The starting design was a nanobody directed against a GGDEF domain-containing protein from Acetobacteraceae.

Target sequence: MPAMSDSSEGRESDQHRDPLTGAVTEPALLRFLEAVLGMTETNGPRVGMLCLEIDGLEALEVHHGLVVRNAVLLGVADRMHEKVRIQDLVGRVDSGFGICLAEIFPAQALNAAERLARAVRRSPIPTPVGALPLTCSIGLVLSSGAGETGPELLAQARMLRDAARKAGGDGVMSALPPDP

Starting nanobody sequence: EVQLVESGGGLVQPGGSLRLSCAASGFLISDYNMYWVRQAPGKGLEWVATIFAADGSTYYVDSVKGRFTISRDNAKKSLYLQMNSLRAEDTAVYYCARYLYFLLPDDGRVTAEFYRGQGTLVTVSS

Backbone model:
Amino acid sequence: MPAMSDSSEGRESDQHRDPLTGAVTEPALLRFLEAVLGMTETNGPRVGMLCLEIDGLEALEVHHGLVVRNAVLLGVADRMHEKVRIQDLVGRVDSGFGICLAEIFPAQALNAAERLARAVRRSPIPTPVGALPLTCSIGLVLSSGAGETGPELLAQARMLRDAARKAGGDGVMSALPPDP
Amino acid sequence: EVQLVESGGGLVQPGGSLRLSCAASGFLISDYNMYWVRQAPGKGLEWVATIFAADGSTYYVDSVKGRFTISRDNAKKSLYLQMNSLRAEDTAVYYCARYLYFLLPDDGRVTAEFYRGQGTLVTVSS
């Protein structure tokens, strides 16, 4: 890397992470997704791409400002990192999060999405204006072995997340292949 | 360091049974999805079975469903494959395996660790 002098003294020199949340950037998440996809087998474990947005986050920012929005993002990110496996990666996607679920099967991916939704819902998230009860909308897609690309899976997960929001939020929409 | 050692292979007649074992050292098998994969002569690696770390649920390739059973004993750091109703097409070297992927912080490249043992040969023949 040219000019890699690590000008970020005192930080971990990890230029692929959002310093607020610890989640990787969307480009880094996409590189990880593409790499894991390249190593999967047709008949074996799948790769999952999950997109999550916090319901009503824009309204929260309008009414309470950026400090509350950031506290919400931090609180949700902490719960996401607590719930993912060592082989999974949490990144920022749009105003929310994306999670690459390496080496997973359809039933387990649904269970993971439900656990993430419950992790957000289970208790109010602390903020400077008090603990706020929140929910999230989740889109989940798994690779089918048909040569899907990372961008295609990410786009599908976004569309499903948006569908979950339009269906009322606080839920999961998914596109899953049959169990092997 | 990390080691996986398979055993229990051998020559068996069609319809017979074998139990494969995999001794793991250097890590807790309960922390990882664990796999059996196999390589038939002249073929690439084929996924056979998975036991899921979080809840111990199991998954199988269609060709072995109902005949093979993956299991683990976390206290003995061991993974097993019970193979019943063996067929000639099950002839292969069988490996237990573990995967892990990493995002490198400097340039965002991804690397992978794929661990498997030396394998144990299963031959199904009259």

Residues are numbered sequentially along each chain, not by an antibody scheme. Every structure and binding outcome described here was predicted by computation, not measured.

The binder's CDR3 loop lay across a largely hydrophobic, helical surface, with Y101 on target F32, V36 and M39, V110 on target F32 and A35, and L103 on target V24, A28 and L89. Binder N33, Y35 and Y99 gathered around target E103. In CDR2, D55, S57 and Y59 hydrogen-bonded to target Q108, while framework W47 covered target N43 to P45 and F105. Each step mutated the best binder so far, termed the template.

Step 1 concerned S57R, which was predicted to hurt binding severely. The serine had hydrogen-bonded to target Q108, whereas the arginine variant could not be placed reliably on the target. A long, charged side chain probably could not reproduce the close approach of a small hydroxyl.

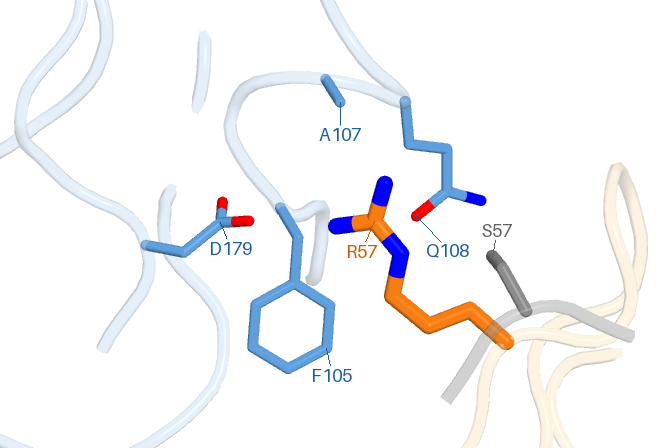
S57R near target F105, A107, Q108 and D179, with the old side chain in gray, the new one in orange and target residues in blue. Only one of the repeated predictions is pictured each time, with dashes for its possible hydrogen bonds; only those that persist from model to model count as bonds in the text.

In step 2, the Y59L variant was predicted to bind much less tightly than the template. Y59 had rested against target F105 and Q108 and hydrogen-bonded to the latter, and with leucine no dependable binding mode emerged. The loss of the ring, the hydroxyl or both may have been responsible.

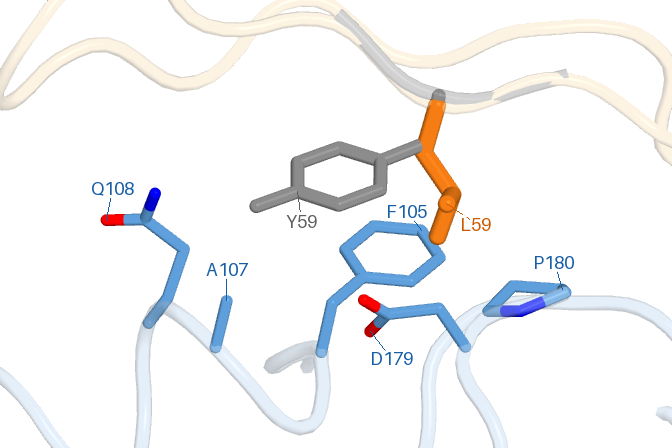
Y59L, overlaid on the template's pose, near target F105, A107, Q108, D179 and P180.

Relative to the template, D106L in step 3 greatly strengthened the modelled association and was carried forward. Both side chains only grazed target S13 and H16. Elsewhere, binder N33 exchanged its hydrogen bond to the backbone of target E103 for one to the side chain, and both N33 and F52 came to lie against that glutamate. Contacts of binder T50 with target F105 and binder F52 with target R85 disappeared. Removing a negative charge near target D14 may have relieved repulsion, although the direct contacts did not establish a cause.

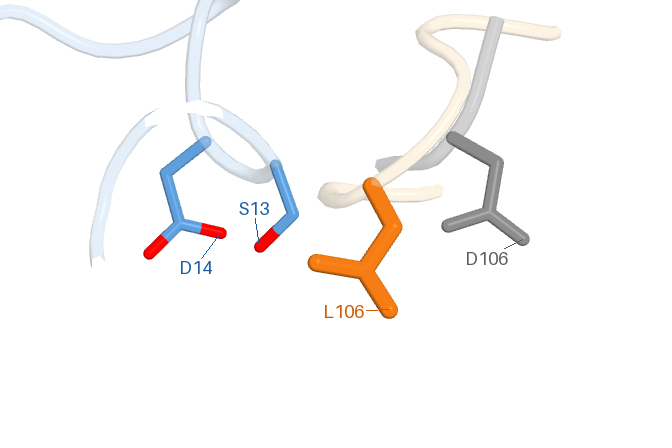
D106L beside target S13 and D14.

In step 4, T111I pushed predicted binding downward. Neither threonine nor isoleucine held a consistent contact with the target at this CDR3 position, so the interface offered no explanation.

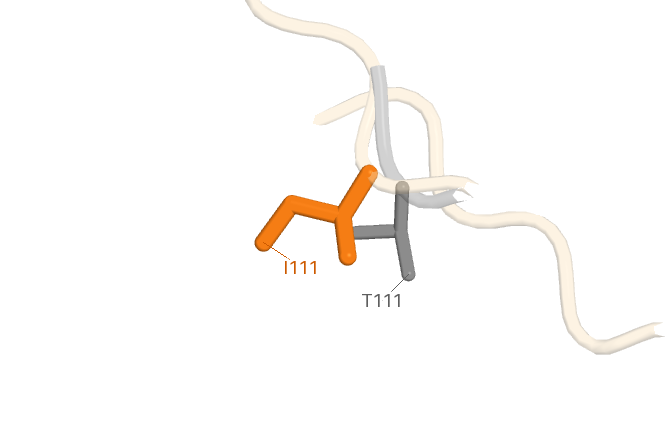
T111I, with no target residue close enough to be drawn.

Step 5 turned to L106Y, which sharply reduced computed binding. The leucine had only brushed target S13 and H16, yet the tyrosine variant had no well-defined placement. Since tyrosine is also uncharged, removing the aspartate's charge was apparently not sufficient, and side-chain size or shape probably mattered too.

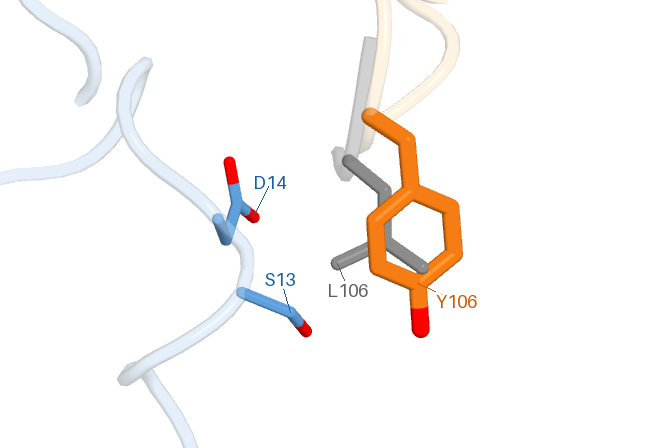
L106Y beside target S13 and D14.

The complex with the Y99W variant, in step 6, was predicted to be far weaker than that with the template. Y99 had lain against target M39 and E103, and tryptophan left the binder's position uncertain. The larger indole may not have fitted the space used by the tyrosine.

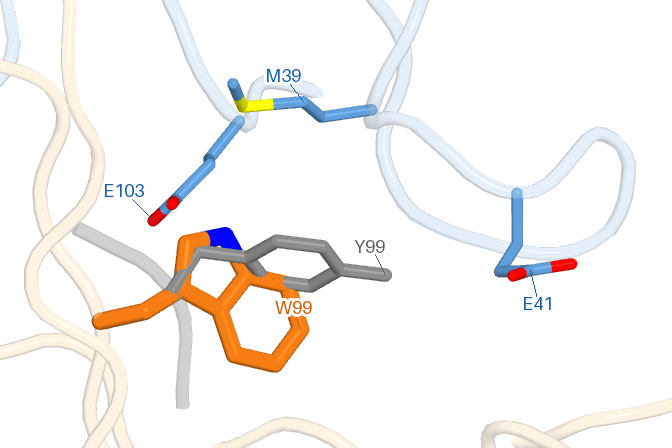
Y99W among target M39, E41 and E103.

Compared with the template, G108K in step 7 greatly weakened the predicted association. The glycine backbone had hydrogen-bonded to target R31, and no reliable complex was obtained with lysine. Adding bulk and positive charge beside an arginine was plausibly unfavorable, and the loop may also have needed glycine's conformational freedom.

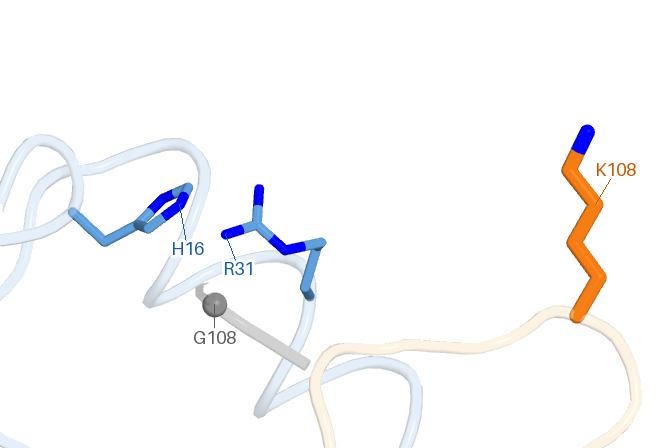
G108K, overlaid on the template's pose, near target H16 and R31.

In step 8, E113R moved predicted binding upward, and it joined D106L in the template. Glutamate and arginine alike made only marginal contact with target M39, leaving the gain unexplained by direct interactions. One possibility was a longer-range attraction to acidic target residues such as E41 and E103.

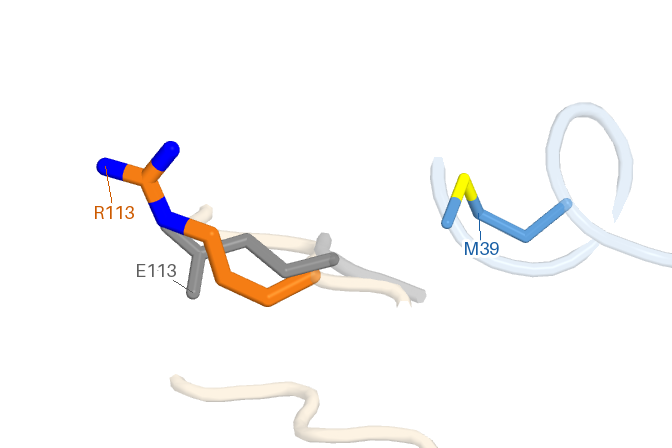
E113R beside target M39.

Step 9 examined V110Q, which was predicted to impair binding heavily. Valine had nestled against R31, F32 and A35 on a target helix, whereas the glutamine variant found no convincing placement. This mostly nonpolar patch probably suited a compact hydrophobic group better than a longer, polar amide.

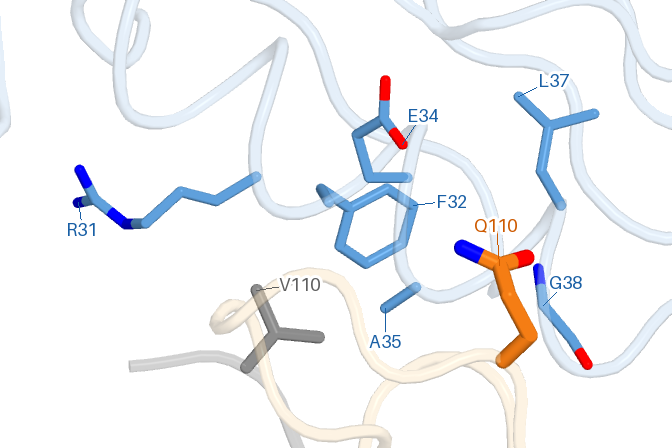
V110Q, overlaid on the template's pose, near target residues including R31, F32, E34 and A35.

In step 10, the Y99N variant bound far less tightly than the template in the prediction. The tyrosine's contacts with target M39 and E103 gave way to an uncertain binding mode. Asparagine was probably too short to span those residues, which, together with the tryptophan result, suggested a narrow size preference.

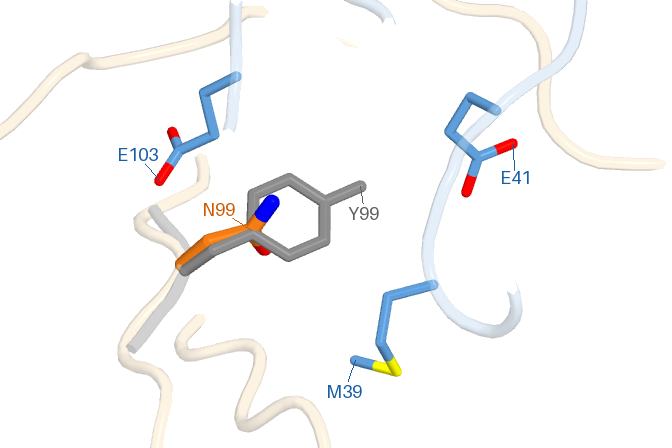
Y99N, overlaid on the template's pose, near target M39, E41 and E103.

Against the template, A54D in step 11 strengthened the computed association and was retained alongside D106L and E113R. Alanine had made no lasting contact, but aspartate lay against target R85, where opposite charges plausibly helped. Nearby, binder F52 regained contact with target I104 and binder S57 its hydrogen bond to target Q108, both of which had lapsed since the starting design.

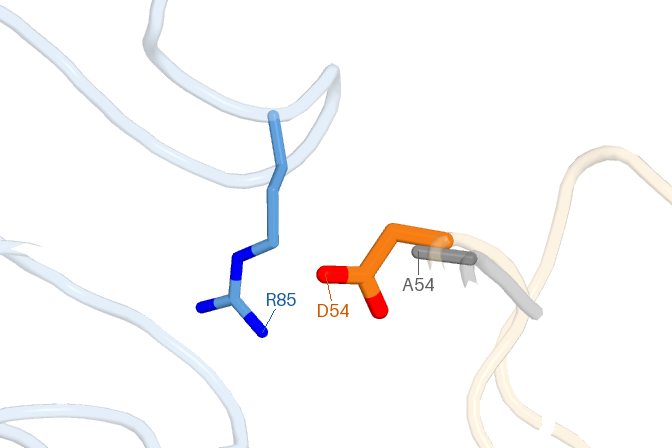
A54D beside target R85.

In step 12, Y101I drove predicted binding steeply downward. Isoleucine kept the tyrosine's contacts with target F32, V36 and M39 but did not reach A102 or E103. Binder F52 also lost contact with target P45 and I104, as did binder L103 with target A28. Hydrophobicity alone seemed insufficient where the longer ring had bridged a helix and a strand.

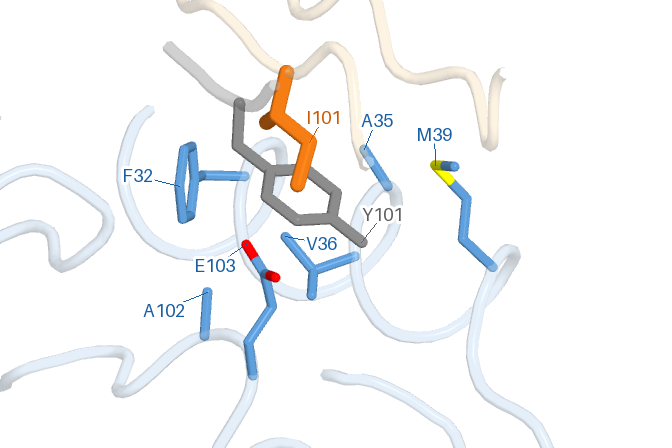
Y101I among target F32, A35, V36, M39, A102 and E103.

Step 13 concerned F114L, which hurt modelled binding. Both residues merely skimmed target M39, but contacts shifted elsewhere. Hydrogen bonds formed from binder Y101 to target E103 and from the backbone of binder P105 to target H16, and binder A112 met target A35. Meanwhile, binder N33, T50 and Y101 lost their packing against target E103, P45 and A102, respectively. This mixed exchange did not clearly account for the decline.

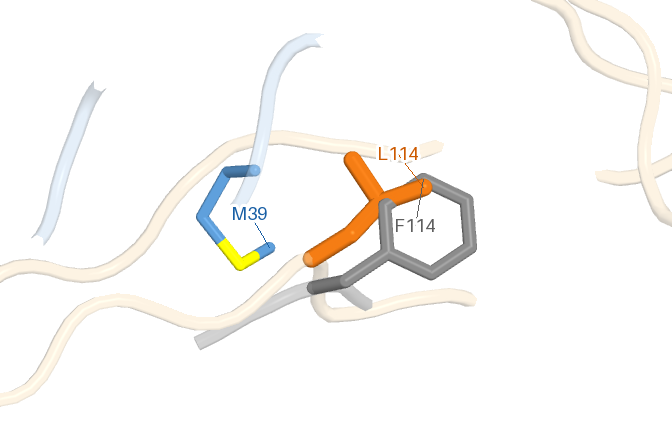
F114L beside target M39.

The complex with the Y101R variant, in step 14, was expected to be much weaker than that with the template. Arginine maintained none of the tyrosine's contacts with the target helix or strand. Binder L103 also left target V24 and A28, and binder S57 lost its hydrogen bond to target Q108. The nonpolar surface around target F32 and V36 was probably a poor environment for a charged group.

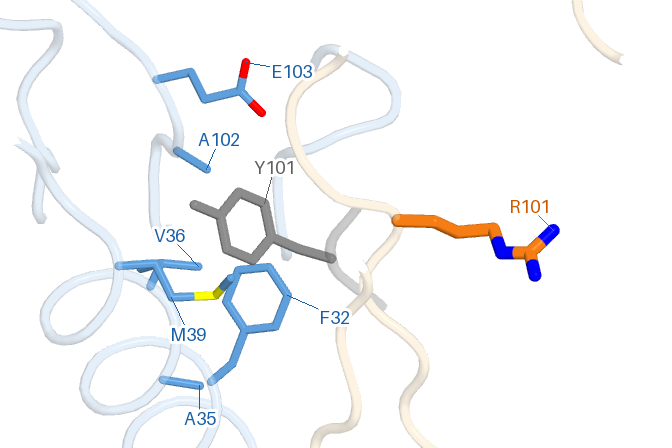
Y101R with target F32, A35, V36, M39, A102 and E103.

Relative to the template, Y99V in step 15 greatly weakened the predicted association. Valine lost the contact with target M39 and scarcely reached E103. Binder F52 separated from target P45, and the hydrogen bond from binder S57 to target Q108 disappeared. Like asparagine, valine appeared too short to stand in for the ring.

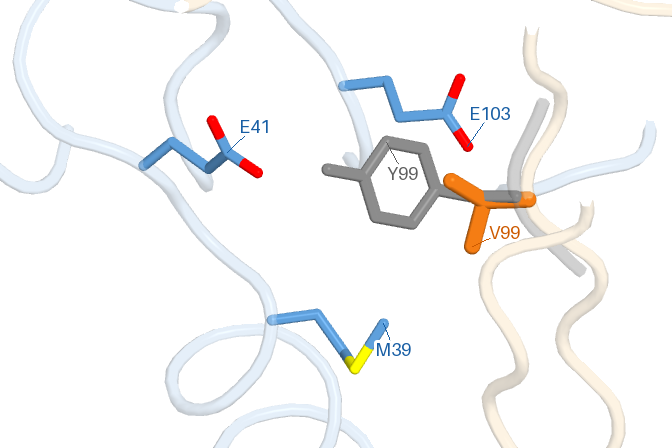
Y99V with target M39, E41 and E103.

The best design overall carried D106L, E113R and A54D, and was predicted to bind far better than the starting nanobody.

Final nanobody sequence: EVQLVESGGGLVQPGGSLRLSCAASGFLISDYNMYWVRQAPGKGLEWVATIFADDGSTYYVDSVKGRFTISRDNAKKSLYLQMNSLRAEDTAVYYCARYLYFLLPLDGRVTARFYRGQGTLVTVSS

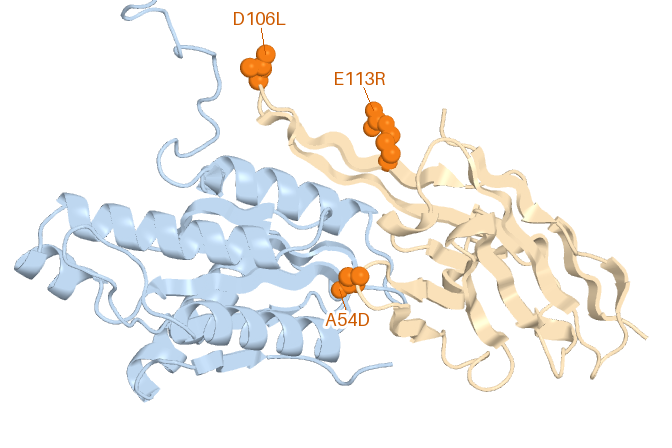
The final complex, with the target in pale blue, the binder in pale orange and side chains that differ from the start as orange spheres.

Taken together, the predictions favored a binder that covered the target's F32, A35, V36 and M39 surface while also engaging its E103, F105 and Q108. In CDR3, this meant tyrosines at 99 and 101 to span target M39 and E103, a compact hydrophobic residue at 110, and glycine at 108 beside target R31. In CDR2, they favored a small hydrogen-bonding residue at 57 for target Q108, tyrosine at 59 against target F105, and aspartate at 54 beside target R85. Binder N33, Y35, W47, F52 and L103 also formed part of the interface but were not varied.

At the margins of the interface, the predictions preferred leucine at binder position 106, threonine at 111, arginine at 113 and phenylalanine at 114, despite little or no direct contact. They disfavored long, positively charged residues at 57, 101 and 108, a polar amide at 110, aspartate or tyrosine at 106, and every replacement tried for the tyrosines at 59, 99 and 101.